Biochemist: The target is a DUF4145 domain-containing protein from Butyricicoccus.

Target sequence: MMQELQIFFQSVQLEQYRTELVCCNRFSEQYGLSLSEAQMEQLAVRHIEALRASGRVEFGTGVLEKLVHAFCDSPYLVQENYADTLTKLQELFYHLKTDCMERVSDDELVEAMQLIYNEAVHGDLTGLMDADRDTIYRIVRTGSLCSTLWEQESTGWNDE

Starting binder sequence: SLKEYFEALEAFYKLAMEEAEKADSEESVKKVIYLQAAFAQIASELVGPVDGEKFSEAEELMKRNPNKRREALEEFKKLATELYEKVKKALQ

Folding the sequences together gives this model.
Amino acid sequence: MMQELQIFFQSVQLEQYRTELVCCNRFSEQYGLSLSEAQMEQLAVRHIEALRASGRVEFGTGVLEKLVHAFCDSPYLVQENYADTLTKLQELFYHLKTDCMERVSDDELVEAMQLIYNEAVHGDLTGLMDADRDTIYRIVRTGSLCSTLWEQESTGWNDE
Amino acid sequence: SLKEYFEALEAFYKLAMEEAEKADSEESVKKVIYLQAAFAQIASELVGPVDGEKFSEAEELMKRNPNKRREALEEFKKLATELYEKVKKALQ
Repeated sequence: MMQELQIFFQSVQLEQYRTELVCCNRFSEQYGLSLSEAQMEQLAVRHIEALRASGRVEFGTGVLEKLVHAFCDSPYLVQENYADTLTKLQELFYHLKTDCMERVSDDELVEAMQLIYNEAVHGDLTGLMDADRDTIYRIVRTGSLCSTLWEQESTGWNDE
Repeated sequence: SLKEYFEALEAFYKLAMEEAEKADSEESVKKVIYLQAAFAQIASELVGPVDGEKFSEAEELMKRNPNKRREALEEFKKLATELYEKVKKALQ
């Protein structure tokens, strides 16, 4: 019974995320970015796996749509890296959400990730992966990067 | 099929309500949230888009504020019951 329900639910999730990603393509196409049918399928599967691995759920509009809307105007996204970058961003989102001890909202975290990605690490996902909790809290609180942190390095900042 | 969707909906609804009565641990709370998300997503296939923001607000309240857990669980139950009745009416 429970296994059959879970399998059925996974098929429902796949269809809903694919539908969401089709709608996202209508938005992202204005920036020259789109996902193929195969890329949408793979991204949806990876997203469901990331939710399960992090013990999280989504109601209604989820993180994928938020990431598409926040990142599509980035000068560091091109068609060739778009699907892979989205996959890594949504997995990184859950890592960072947990590292922030659930103290930032989804929208606040997406905004901070976009700011770091574009303004601090210039499209380097490895640099974004290294963002620490205190840096994210400061960005959320102030709405801006701390220029002193980036002048000294992107690995943290002093108590100030 | 429509029948399979409705049977899954009812099963998740029942499991969510049963687990919400237990709601005495972080594990139980996580299970309620999962069952409600499954319920809501299946319902959206039957009656069209569901406003997930109220469910998400209740989830965030429950996870961030243990003192507000009971309040959030009652909001989940209310939202789920309203949606379940909507689906039943739509399928008549």

Structural biologist: Every structure and binding outcome we discuss is a computed prediction, not a measurement.

Biochemist: The first round mutates the binder with Leu35Ala+Ala38Thr. What happens?

Structural biologist: It is a far poorer predicted binder, so we keep the starting design. In helix 2, Leu35 originally grazes target Met2, and Ala38 rests against target Phe9. The variant has no reliable pose. A branched, polar threonine might crowd Phe9, but either mutation could be responsible.

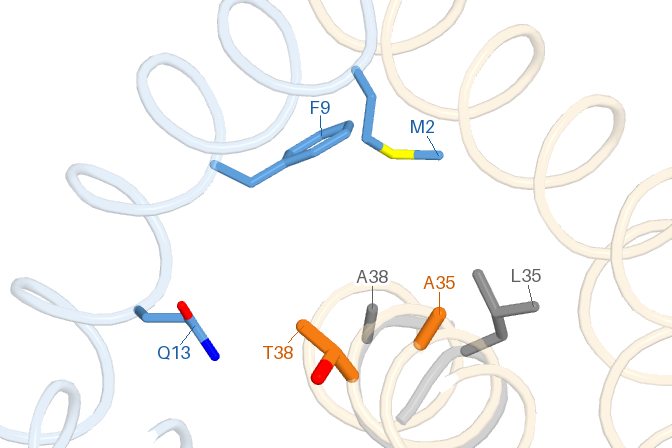
Ala38Thr and Leu35Ala near target Met2, Phe9 and Gln13, with old side chains gray, new ones orange and target residues blue. Throughout, dashed lines are the polar contacts of just the one model drawn; a bond that most other predictions lack is treated as absent in the text.

Biochemist: What about Ala8Tyr+Gln41Leu?

Structural biologist: Predicted binding is about the same, and neither is kept. In helix 1, Tyr8 extends alanine's contact with target Phe8 to target Leu5 and Glu4, hydrogen bonding to the latter. In helix 2, Leu41 trades glutamine's hydrogen bonds with target Gln16 and Glu58 for added packing on Val12 and Gln13. Binder Ser44 and Glu45 also lose their bonds to Gln16, so gains and losses may cancel.

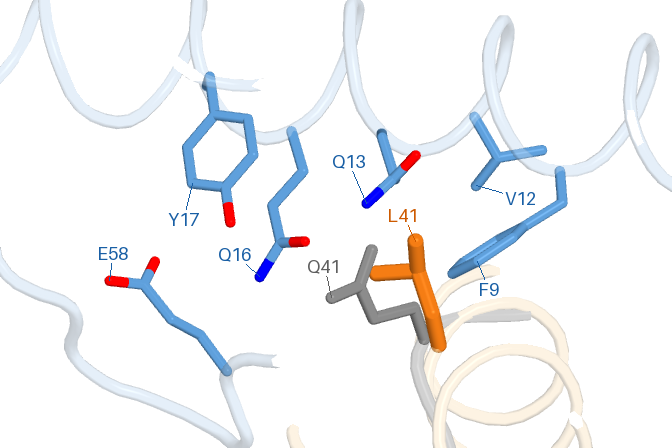
Gln41Leu with target Phe9, Val12, Gln13, Gln16 and Glu58.

Biochemist: And Phe12Met+Tyr34Gln?

Structural biologist: That gives a much poorer predicted binder, with no trustworthy pose. Binder Phe12 in helix 1 and Tyr34 in helix 2 both normally pack against target Phe9, and Phe12 also covers Leu5. Removing both rings plausibly strips this hydrophobic patch of its partners.

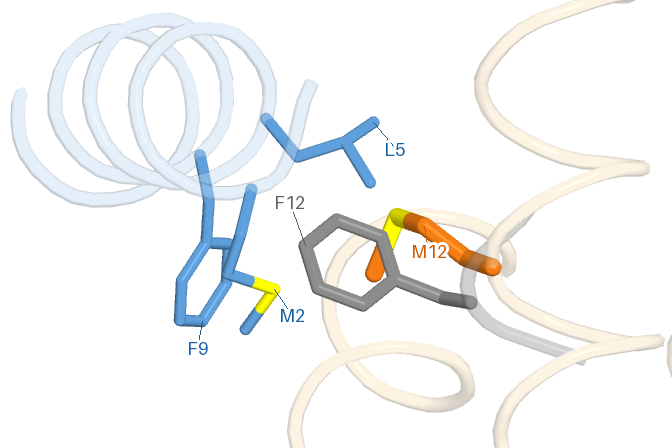
Phe12Met, laid onto the earlier design's pose, with target Met2, Leu5 and Phe9.

Biochemist: How does Phe12Ser+Ile42Met fare?

Structural biologist: It too is a far poorer predicted binder, and cannot be placed confidently. Serine is too small and polar to replace the ring against target Leu5 and Phe9, while flexible methionine displaces the helix 2 isoleucine that meets target Phe8 and Val12. I suspect lost packing, without knowing which mutation matters more.

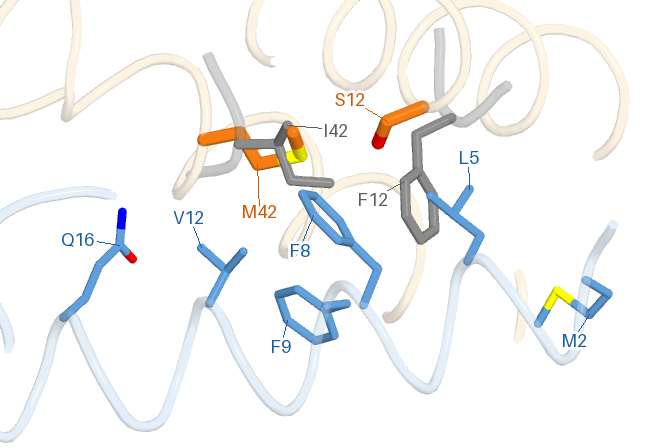
Ile42Met and Phe12Ser with target Leu5, Phe8, Phe9 and Val12.

Biochemist: What comes of Ile42Phe+Ser56Thr?

Structural biologist: A much poorer predicted binder, without a dependable pose. Binder Ser56, in helix 3, only brushes target Phe59 to begin with. My guess is that a ring fits badly in isoleucine's place against target Phe8 and Val12, though the threonine could contribute.

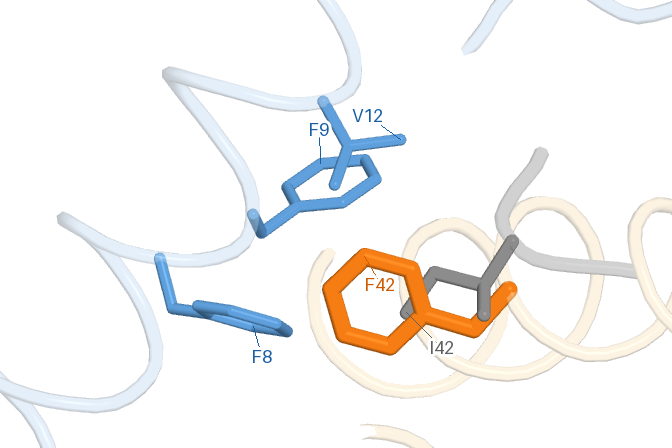
Ile42Phe with target Phe8, Phe9 and Val12.

Biochemist: And Ile42Gln+Ser56Leu at the same positions?

Structural biologist: Again the predicted binder is far poorer and its placement uncertain. Glutamine would bring a polar amide against target Phe8 and Val12, which offer it no side-chain hydrogen bonds. The bulkier leucine near target Phe59 is another possible cause.

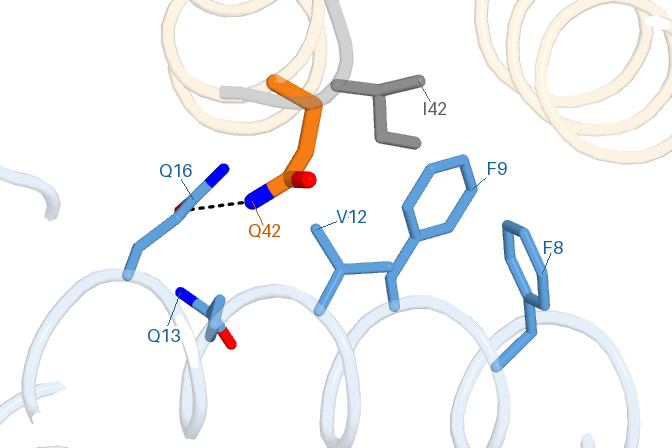
Ile42Gln with target Phe8, Phe9, Val12 and Gln16.

Biochemist: What does Ala37Thr+Ile42Leu do?

Structural biologist: It makes a poorer predicted binder. Leu42 retains target Phe8 and Val12 and adds Phe9. But where Ala37, in helix 2, packs on target Val57 and Phe59, threonine only skims Phe9, Arg56 and Val57. Binder Gln41 gains a hydrogen bond to target Gln13, while it and Ser44 lose theirs to Gln16. The helix may be sitting less favorably.

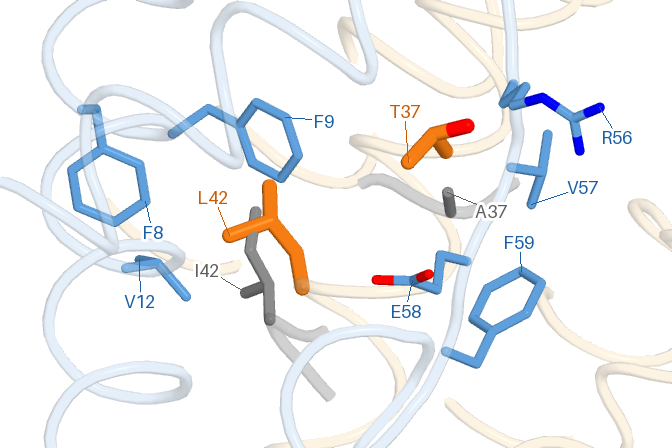
Ala37Thr and Ile42Leu with target Phe8, Phe9, Val12, Val57 and Phe59.

Biochemist: Where does Ser44Asn+Glu60Leu leave us?

Structural biologist: With a poorer predicted binder, so the starting design stays. Asn44, in helix 2, loses serine's hydrogen bond to target Gln16. Leu60, in helix 3, escapes a like-charge encounter with target Asp106 but gives up a salt bridge to Lys97. Packing around target Phe59 also rearranges. The lost polar pairings may explain the decline.

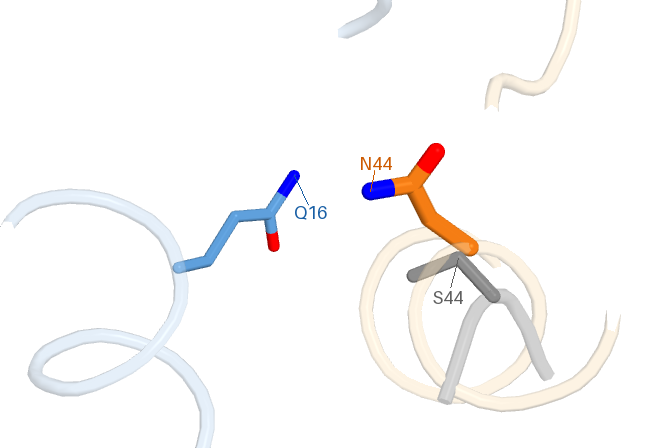
Ser44Asn with target Gln16.

Biochemist: How about Leu9Ala+Leu35Tyr?

Structural biologist: This is a better predicted binder and becomes the working design. Binder Tyr35 packs against target Met2, which leucine only grazes, and aromatic rings generally suit methionine's polarizable sulfur. Binder position 9, in helix 1, has no lasting target contact either way, though an indirect contribution is possible.

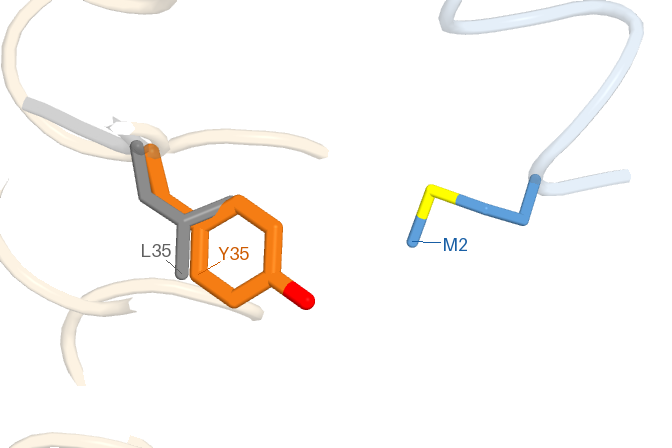
Leu35Tyr with target Met2.

Biochemist: What happens on adding Gln36Met+Ala80Gly?

Structural biologist: The result is a better predicted binder, and both mutations carry forward. Binder position 36, in helix 2, meets target Phe59 before and after, but nonpolar methionine may suit that ring better than an amide does. Position 80, in helix 4, makes no steady target contact, so its role is unclear.

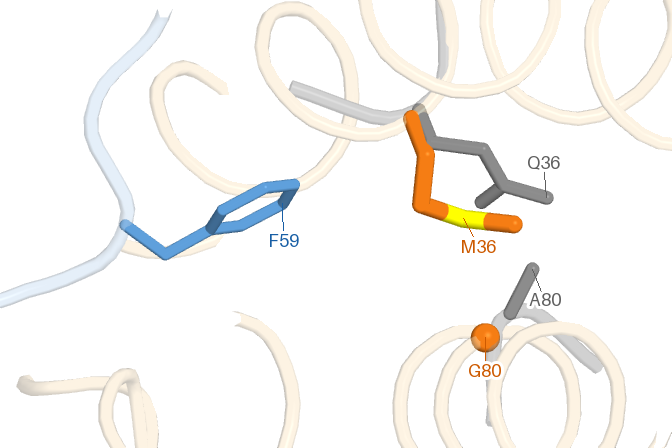
Gln36Met and Ala80Gly with target Phe59.

Biochemist: And Lys14Asn+Ala40Val?

Structural biologist: Together they yield a better predicted binder, our new working design. Binder Ala40, in helix 2, already packs on target Phe59 here, and valine's extra methyl groups may fill that space more snugly. Neither residue at position 14, in helix 1, holds a target contact, but the pairing prevents crediting valine alone.

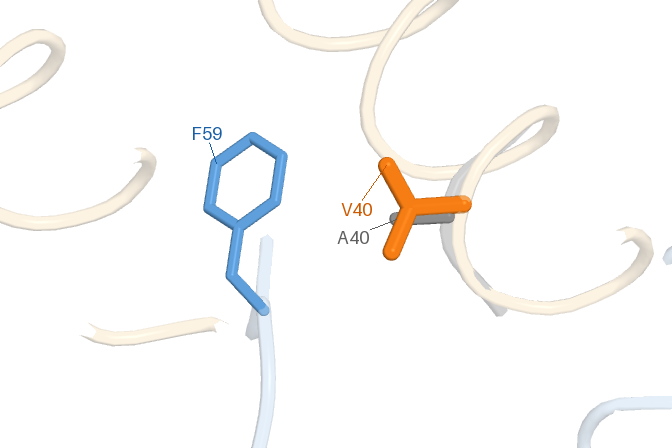
Ala40Val with target Phe59.

Biochemist: What is the effect of Ile42Val+Arg64Pro?

Structural biologist: It is neither a better nor a poorer predicted binder, and is not adopted. Valine only lightly touches target Phe8, Phe9 and Val12, all of which isoleucine packs against in the working design. Proline, in helix 3, loses arginine's hydrogen bond to the backbone of target Glu102. Binder Gln41 gains one to target Gln13, perhaps compensating.

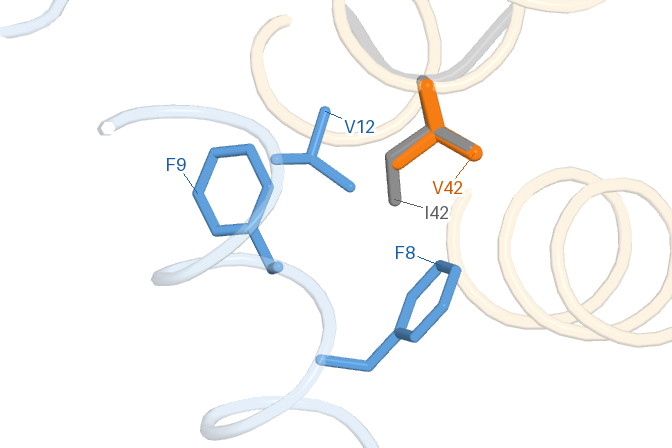
Ile42Val with target Phe8, Phe9 and Val12.

Biochemist: How does Ala38Ile+Arg64Ile compare?

Structural biologist: It is a far poorer predicted binder. Ile64 loses the bond to target Glu102, but so does the tolerated proline, which points suspicion toward Ile38. That residue still meets target Phe9, yet binder Tyr34 loses Phe9 and Ile42 loses target Val12. Extra bulk may wedge the surfaces apart, as threonine might at the same position.

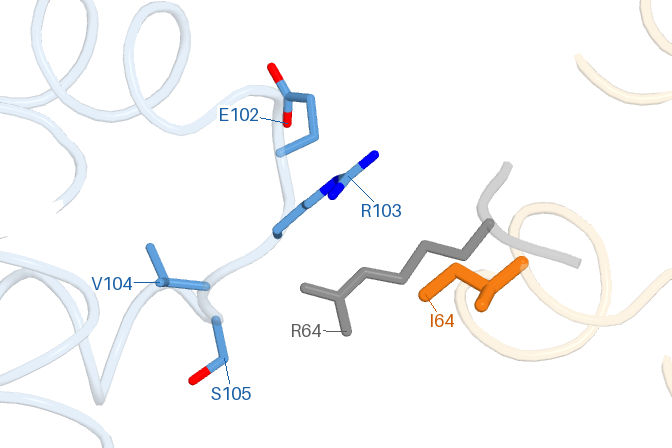
Arg64Ile with target Glu102, Arg103 and Val104.

Biochemist: What about Ile42Glu+Phe76Trp?

Structural biologist: A much poorer predicted binder results. Trp76, in helix 4, preserves phenylalanine's contact with target Phe59. Glu42 stays against target Phe8 and Val12 but loses Phe9, and binder Tyr34 loses a hydrogen bond to target Gln6. Burying a charge in a hydrophobic patch is the likelier cost, although the larger ring could also matter.

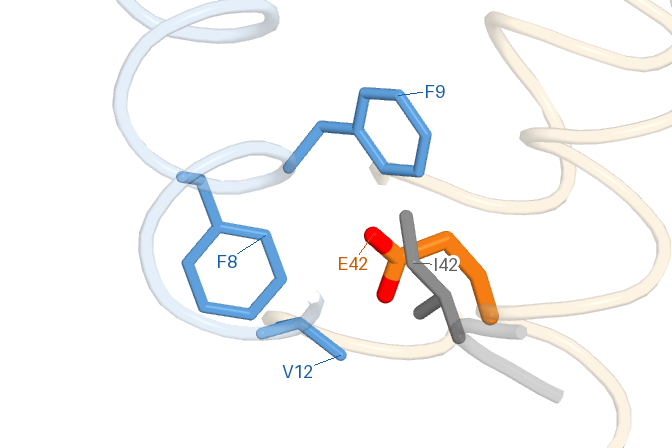
Ile42Glu with target Phe8, Phe9 and Val12.

Biochemist: And Tyr5Phe+Ala37Met?

Structural biologist: Predicted binding is essentially unchanged, so the working design stands. Phe5, in helix 1, packs on target Phe8 and Val12 just as tyrosine does, suggesting the hydroxyl is dispensable. Met37 retains target Val57 and Phe59 and reaches Phe9. Unlike threonine, it preserves alanine's packing, perhaps because it is unbranched and nonpolar.

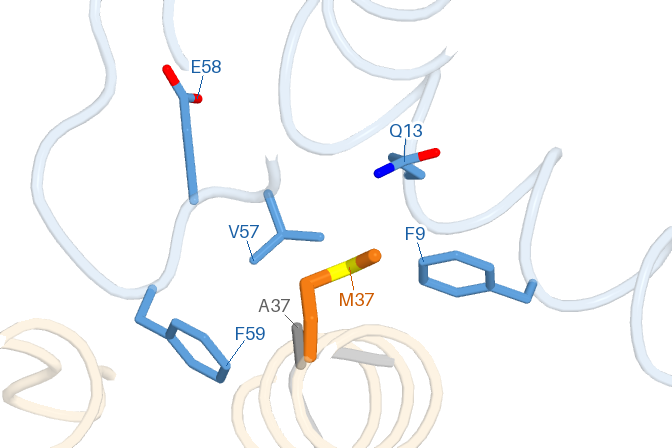
Ala37Met with target Phe9, Val57 and Phe59.

Biochemist: How does Ala11Gly+Ile33Met turn out?

Structural biologist: It is a comparable predicted binder, and neither mutation is kept. In helix 1, Gly11 loosens alanine's contact with target Leu5. In helix 2, Met33 merely brushes target Val57 and Phe59, whereas isoleucine packs on Val57. These contacts apparently have some slack.

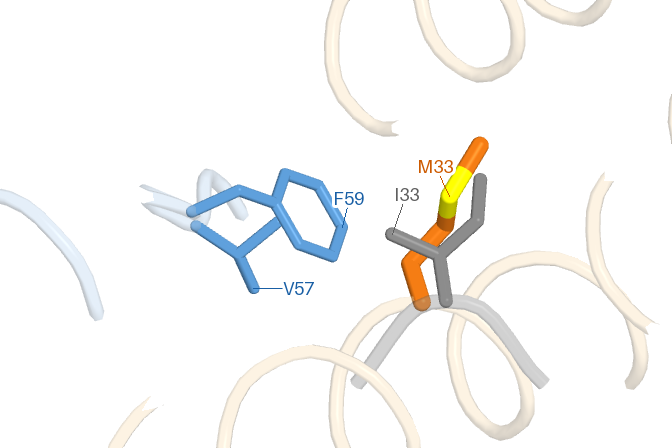
Ile33Met with target Val57 and Phe59.

Biochemist: What does Tyr34Lys+Ala37Met give?

Structural biologist: A poorer predicted binder, which we set aside. Binder Lys34 only grazes target Val57, losing tyrosine's packing on Phe9 and hydrogen bond to Gln6. Binder Lys63 no longer lies near the like-charged target Arg56, but that is evidently not enough. Met37 makes the same contacts as in the previous neutral pairing, so losing tyrosine is the probable cause.

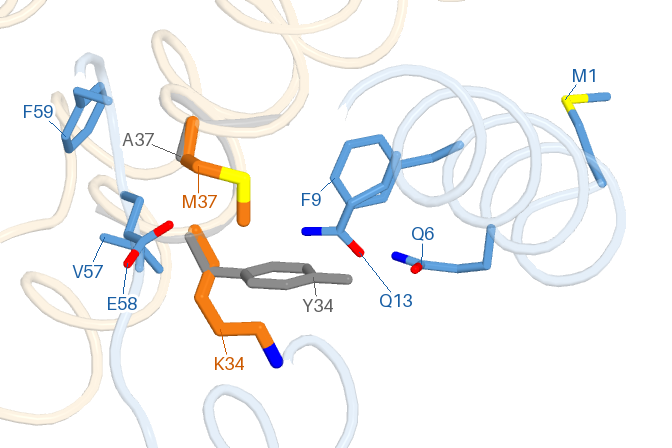
Ala37Met and Tyr34Lys with target Gln6, Phe9, Val57 and Phe59.

Biochemist: Which design comes out best overall?

Structural biologist: The one carrying Leu9Ala+Lys14Asn+Leu35Tyr+Gln36Met+Ala40Val+Ala80Gly. It is a far better predicted binder than the start, with a confidently modelled interface. Tyr35 and Met36 are not among its firm contacts, however, so packing only partly explains the gain.

Final binder sequence: SLKEYFEAAEAFYNLAMEEAEKADSEESVKKVIYYMAAFVQIASELVGPVDGEKFSEAEELMKRNPNKRREALEEFKKLGTELYEKVKKALQ

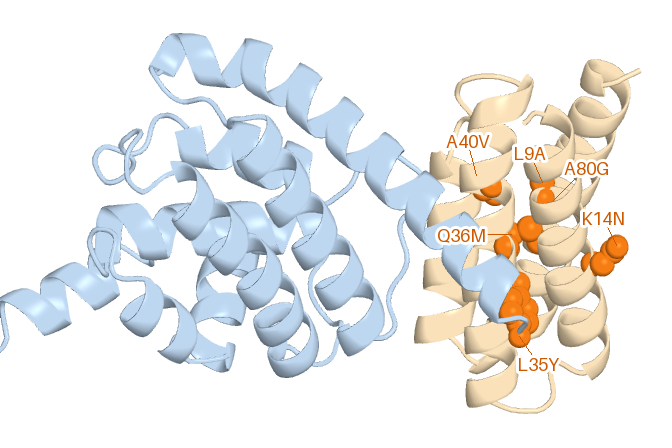
The whole final complex, with the target pale blue, the binder pale orange and side chains that differ from the start as orange spheres.

Biochemist: So what does this target want from a binder?

Structural biologist: The predictions favor close nonpolar packing on two patches. Against the target's helical Leu5, Phe8, Phe9 and Val12, they favor aromatic rings at binder positions 5, 12 and 34, a small alanine at 38, and isoleucine at 42, with valine tolerated. Around the target's loop residues Val57 and Phe59, they favor alanine or methionine at binder position 37 and valine at 40, backed by Phe55 and Phe76. Tyrosine at 35 and methionine at 36 also accompany predicted gains.

Binder Gln41, Ser44 and Glu45 supply hydrogen bonds to target Gln16, and Tyr34 supplies one to Gln6, while the bond from binder Arg64 appears expendable. The predictions argue against removing the binder's rings at 12 or 34, enlarging 38, putting threonine at 37, or placing polar, charged or aromatic side chains at 42. Since every round pairs two mutations, each single-position preference remains an inference.